# A nanobody against a helical face of a DUF2383 protein

This site mixes nonpolar side chains with acidic ones, so a binder must cover hydrophobic surface without stranding carboxylates away from water or hydrogen-bond partners. The target is a DUF2383 domain-containing protein from Planctomycetota. All structures and outcomes here come from computation, and no affinity has been measured.

Target sequence: MAIVTVEDVLECAERFEQMLAAYYGELSEHAAREGVRMLTDYMSRHRVRILEALDKLSCEQVDRTRSVPLRYGPHVADHTCFEGVTLSPDSDAADVLDAAVNFDECLVRLYRQVLQQDVEEDVKELFESLLHAEQRDEIELKKIKAMDYF

Starting nanobody: QVQLVESGGGLVQAGDSLRLSCAASGRTYGIYTTAWFRQAPGKEREFVAAISLFFGFPYYADSVRGRFTISKDNAKNTVNLRMNSLKSEDTAIYYCAANTNPLRPGVSKEEDYDYWGQGTQVTVSS

Here is the predicted structure of the unmutated complex.
Amino acid sequence: MAIVTVEDVLECAERFEQMLAAYYGELSEHAAREGVRMLTDYMSRHRVRILEALDKLSCEQVDRTRSVPLRYGPHVADHTCFEGVTLSPDSDAADVLDAAVNFDECLVRLYRQVLQQDVEEDVKELFESLLHAEQRDEIELKKIKAMDYF
Amino acid sequence: QVQLVESGGGLVQAGDSLRLSCAASGRTYGIYTTAWFRQAPGKEREFVAAISLFFGFPYYADSVRGRFTISKDNAKNTVNLRMNSLKSEDTAIYYCAANTNPLRPGVSKEEDYDYWGQGTQVTVSS
């Protein structure tokens, strides 16, 4: 399909959340440091909860809102967001938290690209809600890192 | 909506090496684990090896550890199984399988995999 819709963006975000949950889960199984294993296990479950909330929010939209075409397609949050991340089983908690901030910023950029277009109020309200949730998560991650719990 | 195609099977002699390839197409970005299973005549299908998406961690059945190597080529969307020091006991149909559920933790059971290839025959003669 040549036209990108609100539904396509929501599906892209859901796919990205699935990738994040799997990424953290995979690292949690193999991380050398117990604190990192626990942190990444928490982060994996956290992205699952976000995915569930996003799926529910997406299903609650009326068909008209989901079908709204976008003037131009936003950049997809996908493998390119992972290319700048250099985590390994030997990474420490600070590295993991930096990567997590980077992933949140990918979703922030995705949602901002929708909001930068001339979109109707229902679409604007939806993506402002999504954007604010990711920004709050990013702030929390930075606070955790600053407290140096690891 | 993932398709898996195995290749590289054939007839070889004991002690030989063989390389199997599993080509994935469709929604390949949704594959979190790719595995090889095998089924010998009259036996149940058994786990051989698996490889994870993001960090490429390999997993092996005890019967093949040290002889088989699983690897992936992200550019070609392929997962390869290099089989060295083949034995007659390795004779089987080899199946490629893919797990597309990011929340599934296991790698070694058939129920861990959603999509399956048609299989490729490997026959090791003495």

Residues are numbered sequentially along each chain, without an antibody numbering scheme. Each variant is compared with the parent sequence, the best design up to that point. Changes are always in the binder.

## CDR2 and neighbouring CDR1

The first variant changes phenylalanine 57 to tyrosine and proline 105 to leucine. Phe57 rests against target Glu26, His30 and Pro89, while Pro105 has no stable contact. Computed binding goes down. Tyr57 retains only His30, and Leu105 just grazes target Glu29. The lost packing may be responsible, but the two changes cannot be separated.

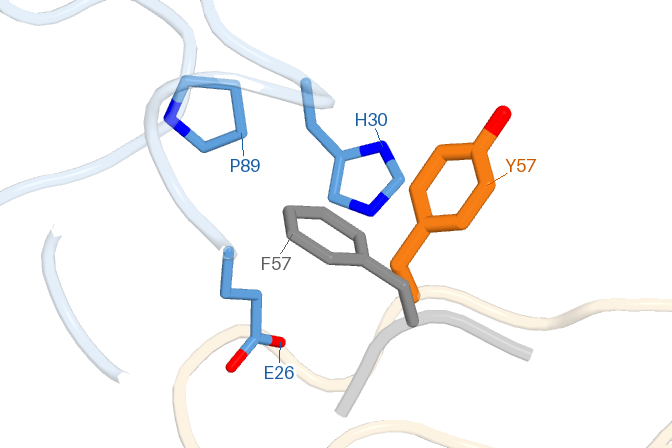
Phenylalanine 57 to tyrosine near target Glu26, His30 and Pro89, with the old side chain gray, the new one orange and target residues blue. In every panel, a dashed line is a polar contact in that particular model; the text counts only contacts that most of the models share.

Changing serine 52 to threonine alters a residue that touches and hydrogen-bonds to target Glu26. The variant comes out ahead in the prediction and becomes the parent sequence. Thr52 makes the same contacts, so these do not explain the gain; its branched side chain may steady the hydroxyl.

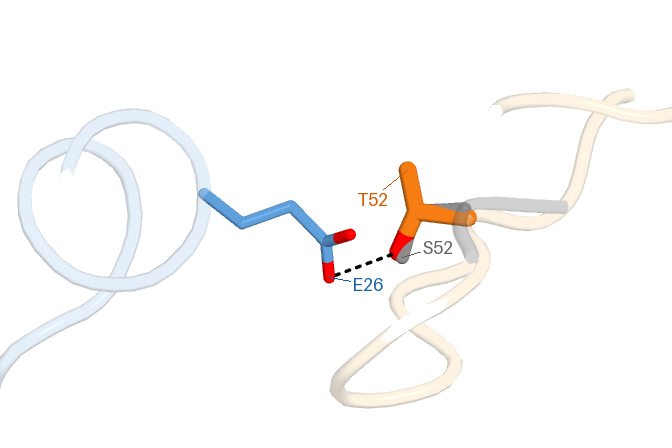
Serine 52 to threonine beside target Glu26.

Next comes tyrosine 29 to threonine in CDR1, where the ring only brushes target Asp78. The change is predicted to be harmless, with no clear gain, and is not kept. Thr29 makes no lasting contact, suggesting that the ring contributes little.

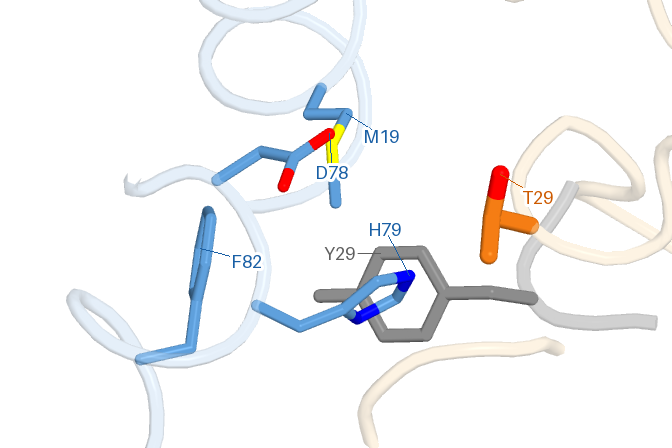
Tyrosine 29 to threonine, with target Met19, Asp78, His79 and Phe82.

Tyrosine 32 to proline replaces a ring lying on target Met19 and Ala22. This variant underperforms in silico. Pro32 only skims target Ala22 and Glu26, probably covering too little nonpolar surface, and it may also constrain the loop.

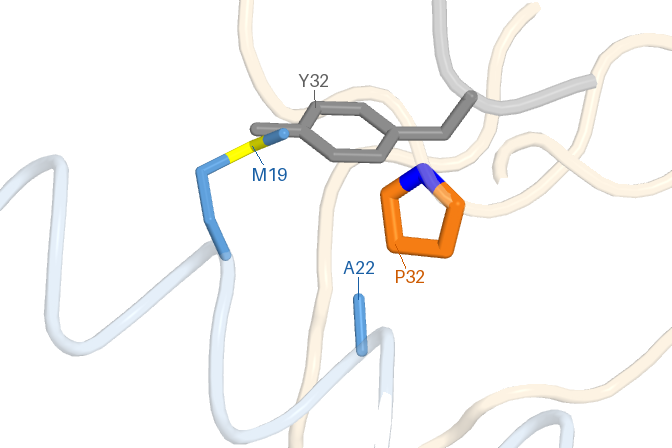
Tyrosine 32 to proline beside target Met19 and Ala22.

Phenylalanine 57 to proline revisits the contact with target Glu26, His30 and Pro89. The result is a poorer predicted binder. Pro57 reaches only His30, binder Thr52 stops packing against Glu26, and binder Tyr59 loses its hydrogen bond to His30. New contacts from binder Tyr32 to Glu26 and binder Leu53 to target Met19 apparently cannot compensate.

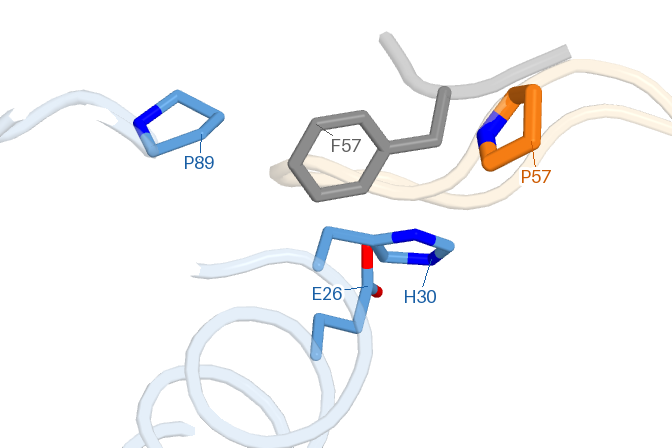
Phenylalanine 57 to proline, with target Glu26, His30 and Pro89.

One variant combines phenylalanine 54 to proline with phenylalanine 55 to leucine. Phe54 covers target Met19, Ala22, Tyr23, Glu26 and Phe82, while Phe55 covers Tyr23, Glu26, Leu27 and Leu87. Both backbones hydrogen-bond to Glu26. Computed binding falls steeply, and no reliable pose emerges. Both side chains shrink and proline lacks a backbone NH, so packing and hydrogen bonding may suffer together.

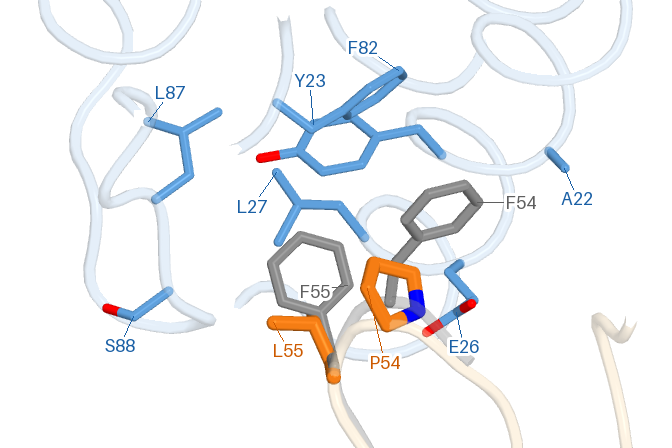
Phenylalanine 54 to proline and phenylalanine 55 to leucine, overlaid on the parent's pose with target Ala22, Tyr23, Glu26, Leu27, Phe82, Leu87 and Ser88.

Leucine 53 to methionine is paired with tyrosine 59 to tryptophan. Leu53 bonds to target Glu26 through its backbone, and Tyr59 hydrogen-bonds to target His30. The pair comes out far behind in the prediction. Met53 keeps the backbone bond, while Trp59 lies against His30 without hydrogen bonding. Losing the tyrosine hydroxyl may matter, although neither change is tested alone.

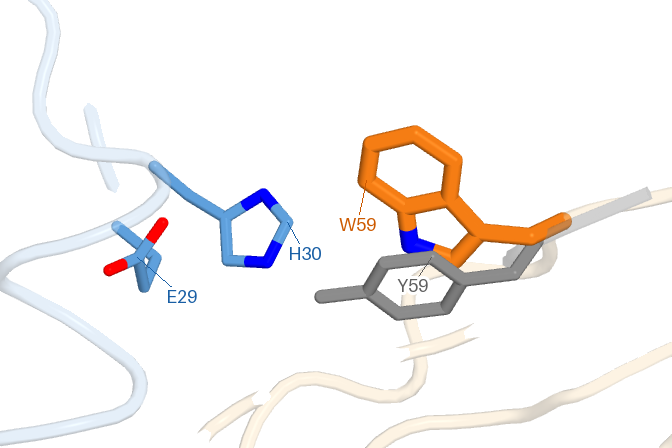
Tyrosine 59 to tryptophan near target Glu29 and His30.

## CDR3 and the surrounding loops

Tyrosine 32 to phenylalanine accompanies proline 105 to arginine. Tyr32 sits on target Met19 and Ala22, and Pro105 has no regular partner. This variant outperforms the parent sequence in silico, and both changes carry forward. Phe32 contacts target Gln18 and Ala22. Arg105 lies along target Gly25 and Glu29, forms salt bridges with Glu29 and Asp41, and hydrogen-bonds to Ser44. A long cation plausibly suits this acidic patch, though Phe32 may share the credit.

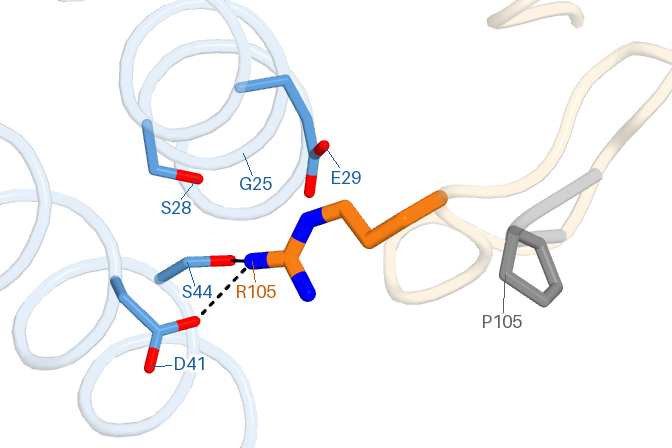
Proline 105 to arginine, with target Gly25, Ser28, Glu29, Asp41 and Ser44.

The following variant changes leucine 53 to lysine, at the backbone bond to target Glu26, and arginine 105 to asparagine, at those salt bridges. Computed binding is about level, and the parent sequence stays. Lys53 preserves the backbone bond, while Asn105 has no persistent contact. Binder Arg104 now pairs with target Glu29, binder Tyr59 hydrogen-bonds to it, and binder Phe32 reaches target Met19. These gains may offset the loss, so Arg105 appears replaceable in this setting.

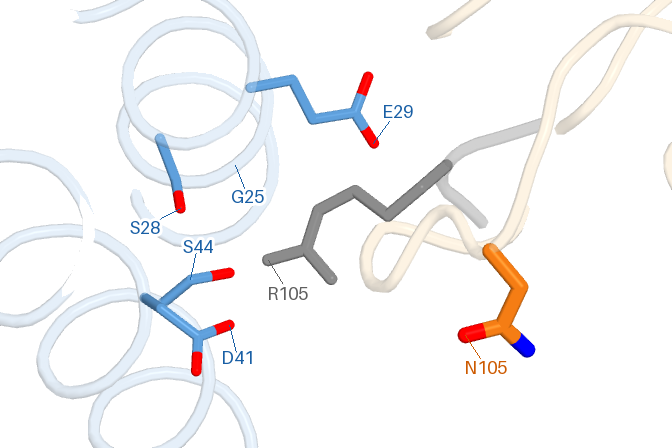
Arginine 105 to asparagine, with target Gly25, Ser28, Glu29, Asp41 and Ser44.

Phenylalanine 54 to arginine acts on the ring spanning target Met19, Ala22, Tyr23, Glu26 and Phe82. It is predicted to be very harmful, leaving no dependable pose. Despite the nearby glutamate, this mostly nonpolar surface probably accommodates a charged side chain poorly.

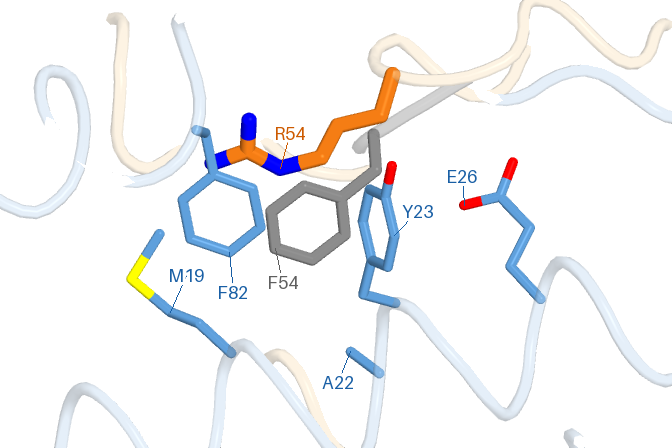
Phenylalanine 54 to arginine among target Met19, Ala22, Tyr23, Glu26 and Phe82.

Glycine 30 to glutamate and proline 58 to glutamate alter two positions without consistent target contacts. Computed binding goes up, and both changes enter the parent sequence. Neither glutamate gains a stable partner, so the contacts leave this result unexplained.

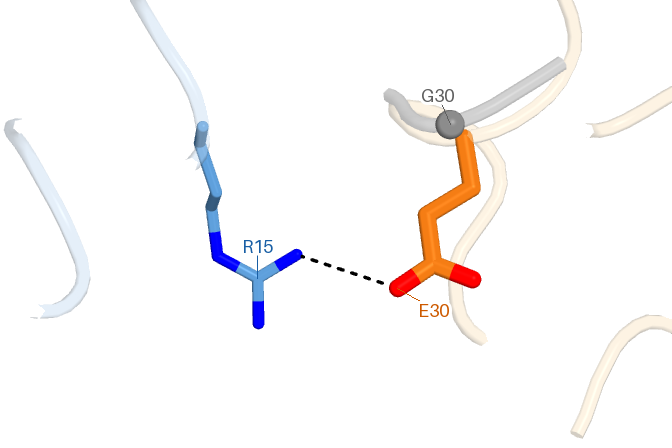
Glycine 30 to glutamate, with target Arg15.

In CDR3, proline 102 to lysine comes with leucine 103 to aspartate. Pro102 touches target Gln18, Ala21 and Ala22, and Leu103 meets target Val48. The variant is a poorer predicted binder. Lys102 retains Gln18 and Ala21 and trades Ala22 for Val48 and Leu51, while Asp103 stays on Val48. Placing charges against nonpolar residues likely costs hydration, and either change could be responsible.

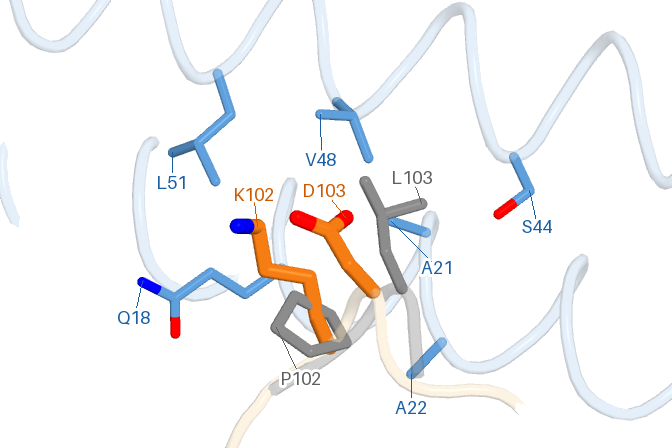
Proline 102 to lysine and leucine 103 to aspartate, with target Gln18, Ala21, Ala22, Ser44, Val48 and Leu51.

## The surface around target Glu26

Phenylalanine 54 to arginine recurs in the updated parent sequence, where the ring still covers target Met19, Ala22, Tyr23, Glu26 and Phe82. Computed binding again drops sharply. No credible pose is found, supporting a preference for a nonpolar ring here.

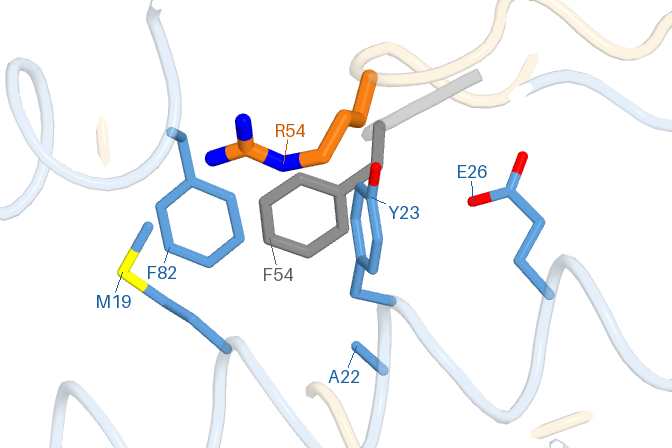
Phenylalanine 54 to arginine, with target Met19, Ala22, Tyr23, Glu26 and Phe82.

Phenylalanine 55 to tryptophan enlarges the ring that lies against target Tyr23, Glu26, Leu27 and Leu87. The variant underperforms by a wide margin in silico. Trp55 keeps those contacts, adds target Ser88 and Pro89, and hydrogen-bonds to the Tyr23 backbone. The added contacts do not account for the decline; a larger, more polar ring may simply fit less well.

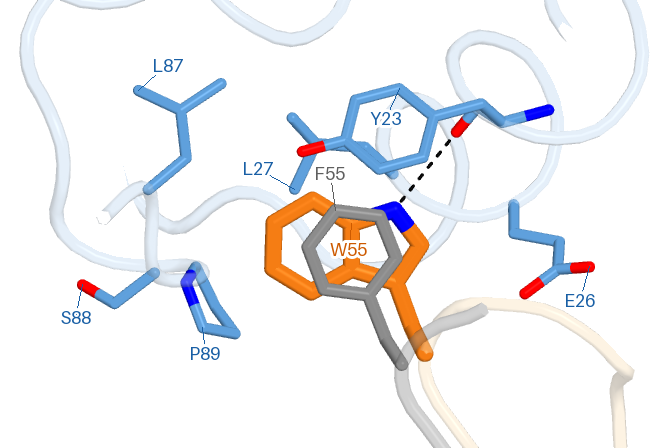
Phenylalanine 55 to tryptophan, with target Tyr23, Glu26, Leu27, Leu87, Ser88 and Pro89.

Leucine 53 to isoleucine is combined with phenylalanine 55 to tyrosine. Both original residues bond to target Glu26 through the backbone, and Phe55 also makes the packing just described. The prediction puts this variant far behind. Those contacts persist, Tyr55 hydrogen-bonds to the target Tyr23 backbone, and binder Arg105 no longer sits near the like charge of target Arg45. Nothing here clearly explains the loss. As with tryptophan, extra bulk and polarity at 55 are suspects, but Ile53 may contribute.

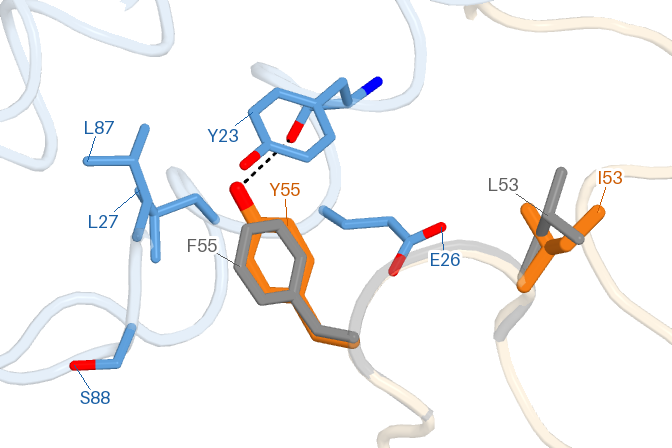
Phenylalanine 55 to tyrosine and leucine 53 to isoleucine, with target Tyr23, Glu26, Leu27, Leu87 and Ser88.

Phenylalanine 57 to proline is also repeated, removing the ring from target Glu26, His30 and Pro89. This time it yields a much poorer predicted binder. Pro57 touches only His30, and binder Tyr59 stops packing on that histidine. Binder Gly56 gains a backbone bond to Glu26, which seemingly cannot replace the ring's coverage.

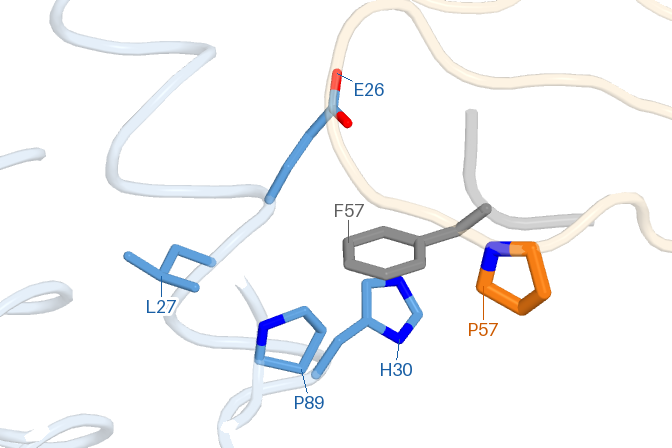
Phenylalanine 57 to proline, with target Glu26, Leu27, His30 and Pro89.

Threonine 52 to aspartate replaces a hydroxyl bonded to target Glu26. Computed binding goes down substantially. Asp52 puts a negative charge against Glu26, and the backbone bonds from binder Leu53 and Phe54 disappear, as does the contact between binder Phe32 and target Gln18. Binder Tyr59 gains a bond to Glu26, and binder Glu30 and Thr100 reach target Arg15, but charge repulsion probably dominates.

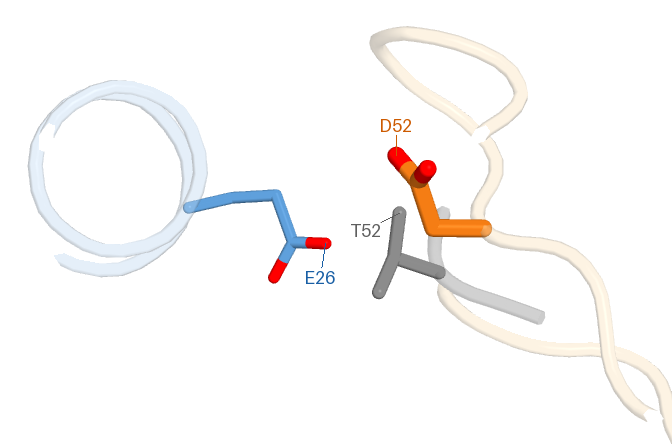
Threonine 52 to aspartate beside target Glu26.

## The whole interface

The best design carries glycine 30 to glutamate, tyrosine 32 to phenylalanine, serine 52 to threonine, proline 58 to glutamate and proline 105 to arginine. It is a far better predicted binder than the starting nanobody, and its interface is modelled with confidence.

Final nanobody: QVQLVESGGGLVQAGDSLRLSCAASGRTYEIFTTAWFRQAPGKEREFVAAITLFFGFEYYADSVRGRFTISKDNAKNTVNLRMNSLKSEDTAIYYCAANTNPLRRGVSKEEDYDYWGQGTQVTVSS

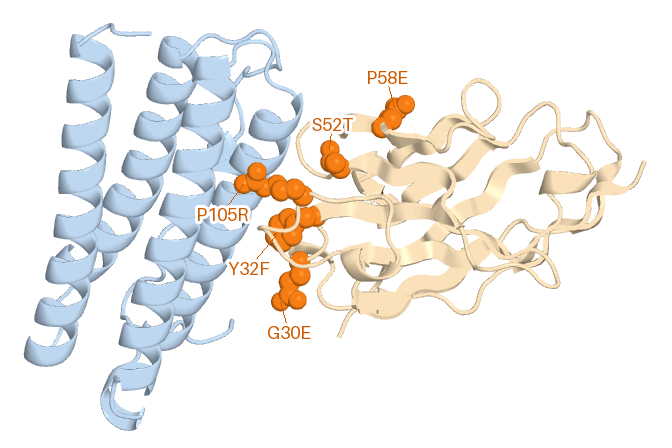
The final complex, with the target pale blue, the binder pale orange and side chains that differ from the start as orange spheres.

The predictions favor a binder that surrounds target Glu26 with neutral hydrogen-bond donors: a hydroxyl at 52, with threonine ahead of serine, and the backbone at 53 through 55. Phenylalanines at binder positions 54, 55 and 57 cover the adjoining surface, and Tyr59 meets target His30. At the margins, the favored design has an aromatic ring at 32 over target Ala22, nonpolar residues at 102 and 103, and a CDR3 arginine within reach of target Glu29, although the evidence for these last two features comes from paired changes.

The predictions disfavor an acid at 52, arginine at 54, proline at 32 or 57, and larger, more polar rings at 55, even when those rings add contacts.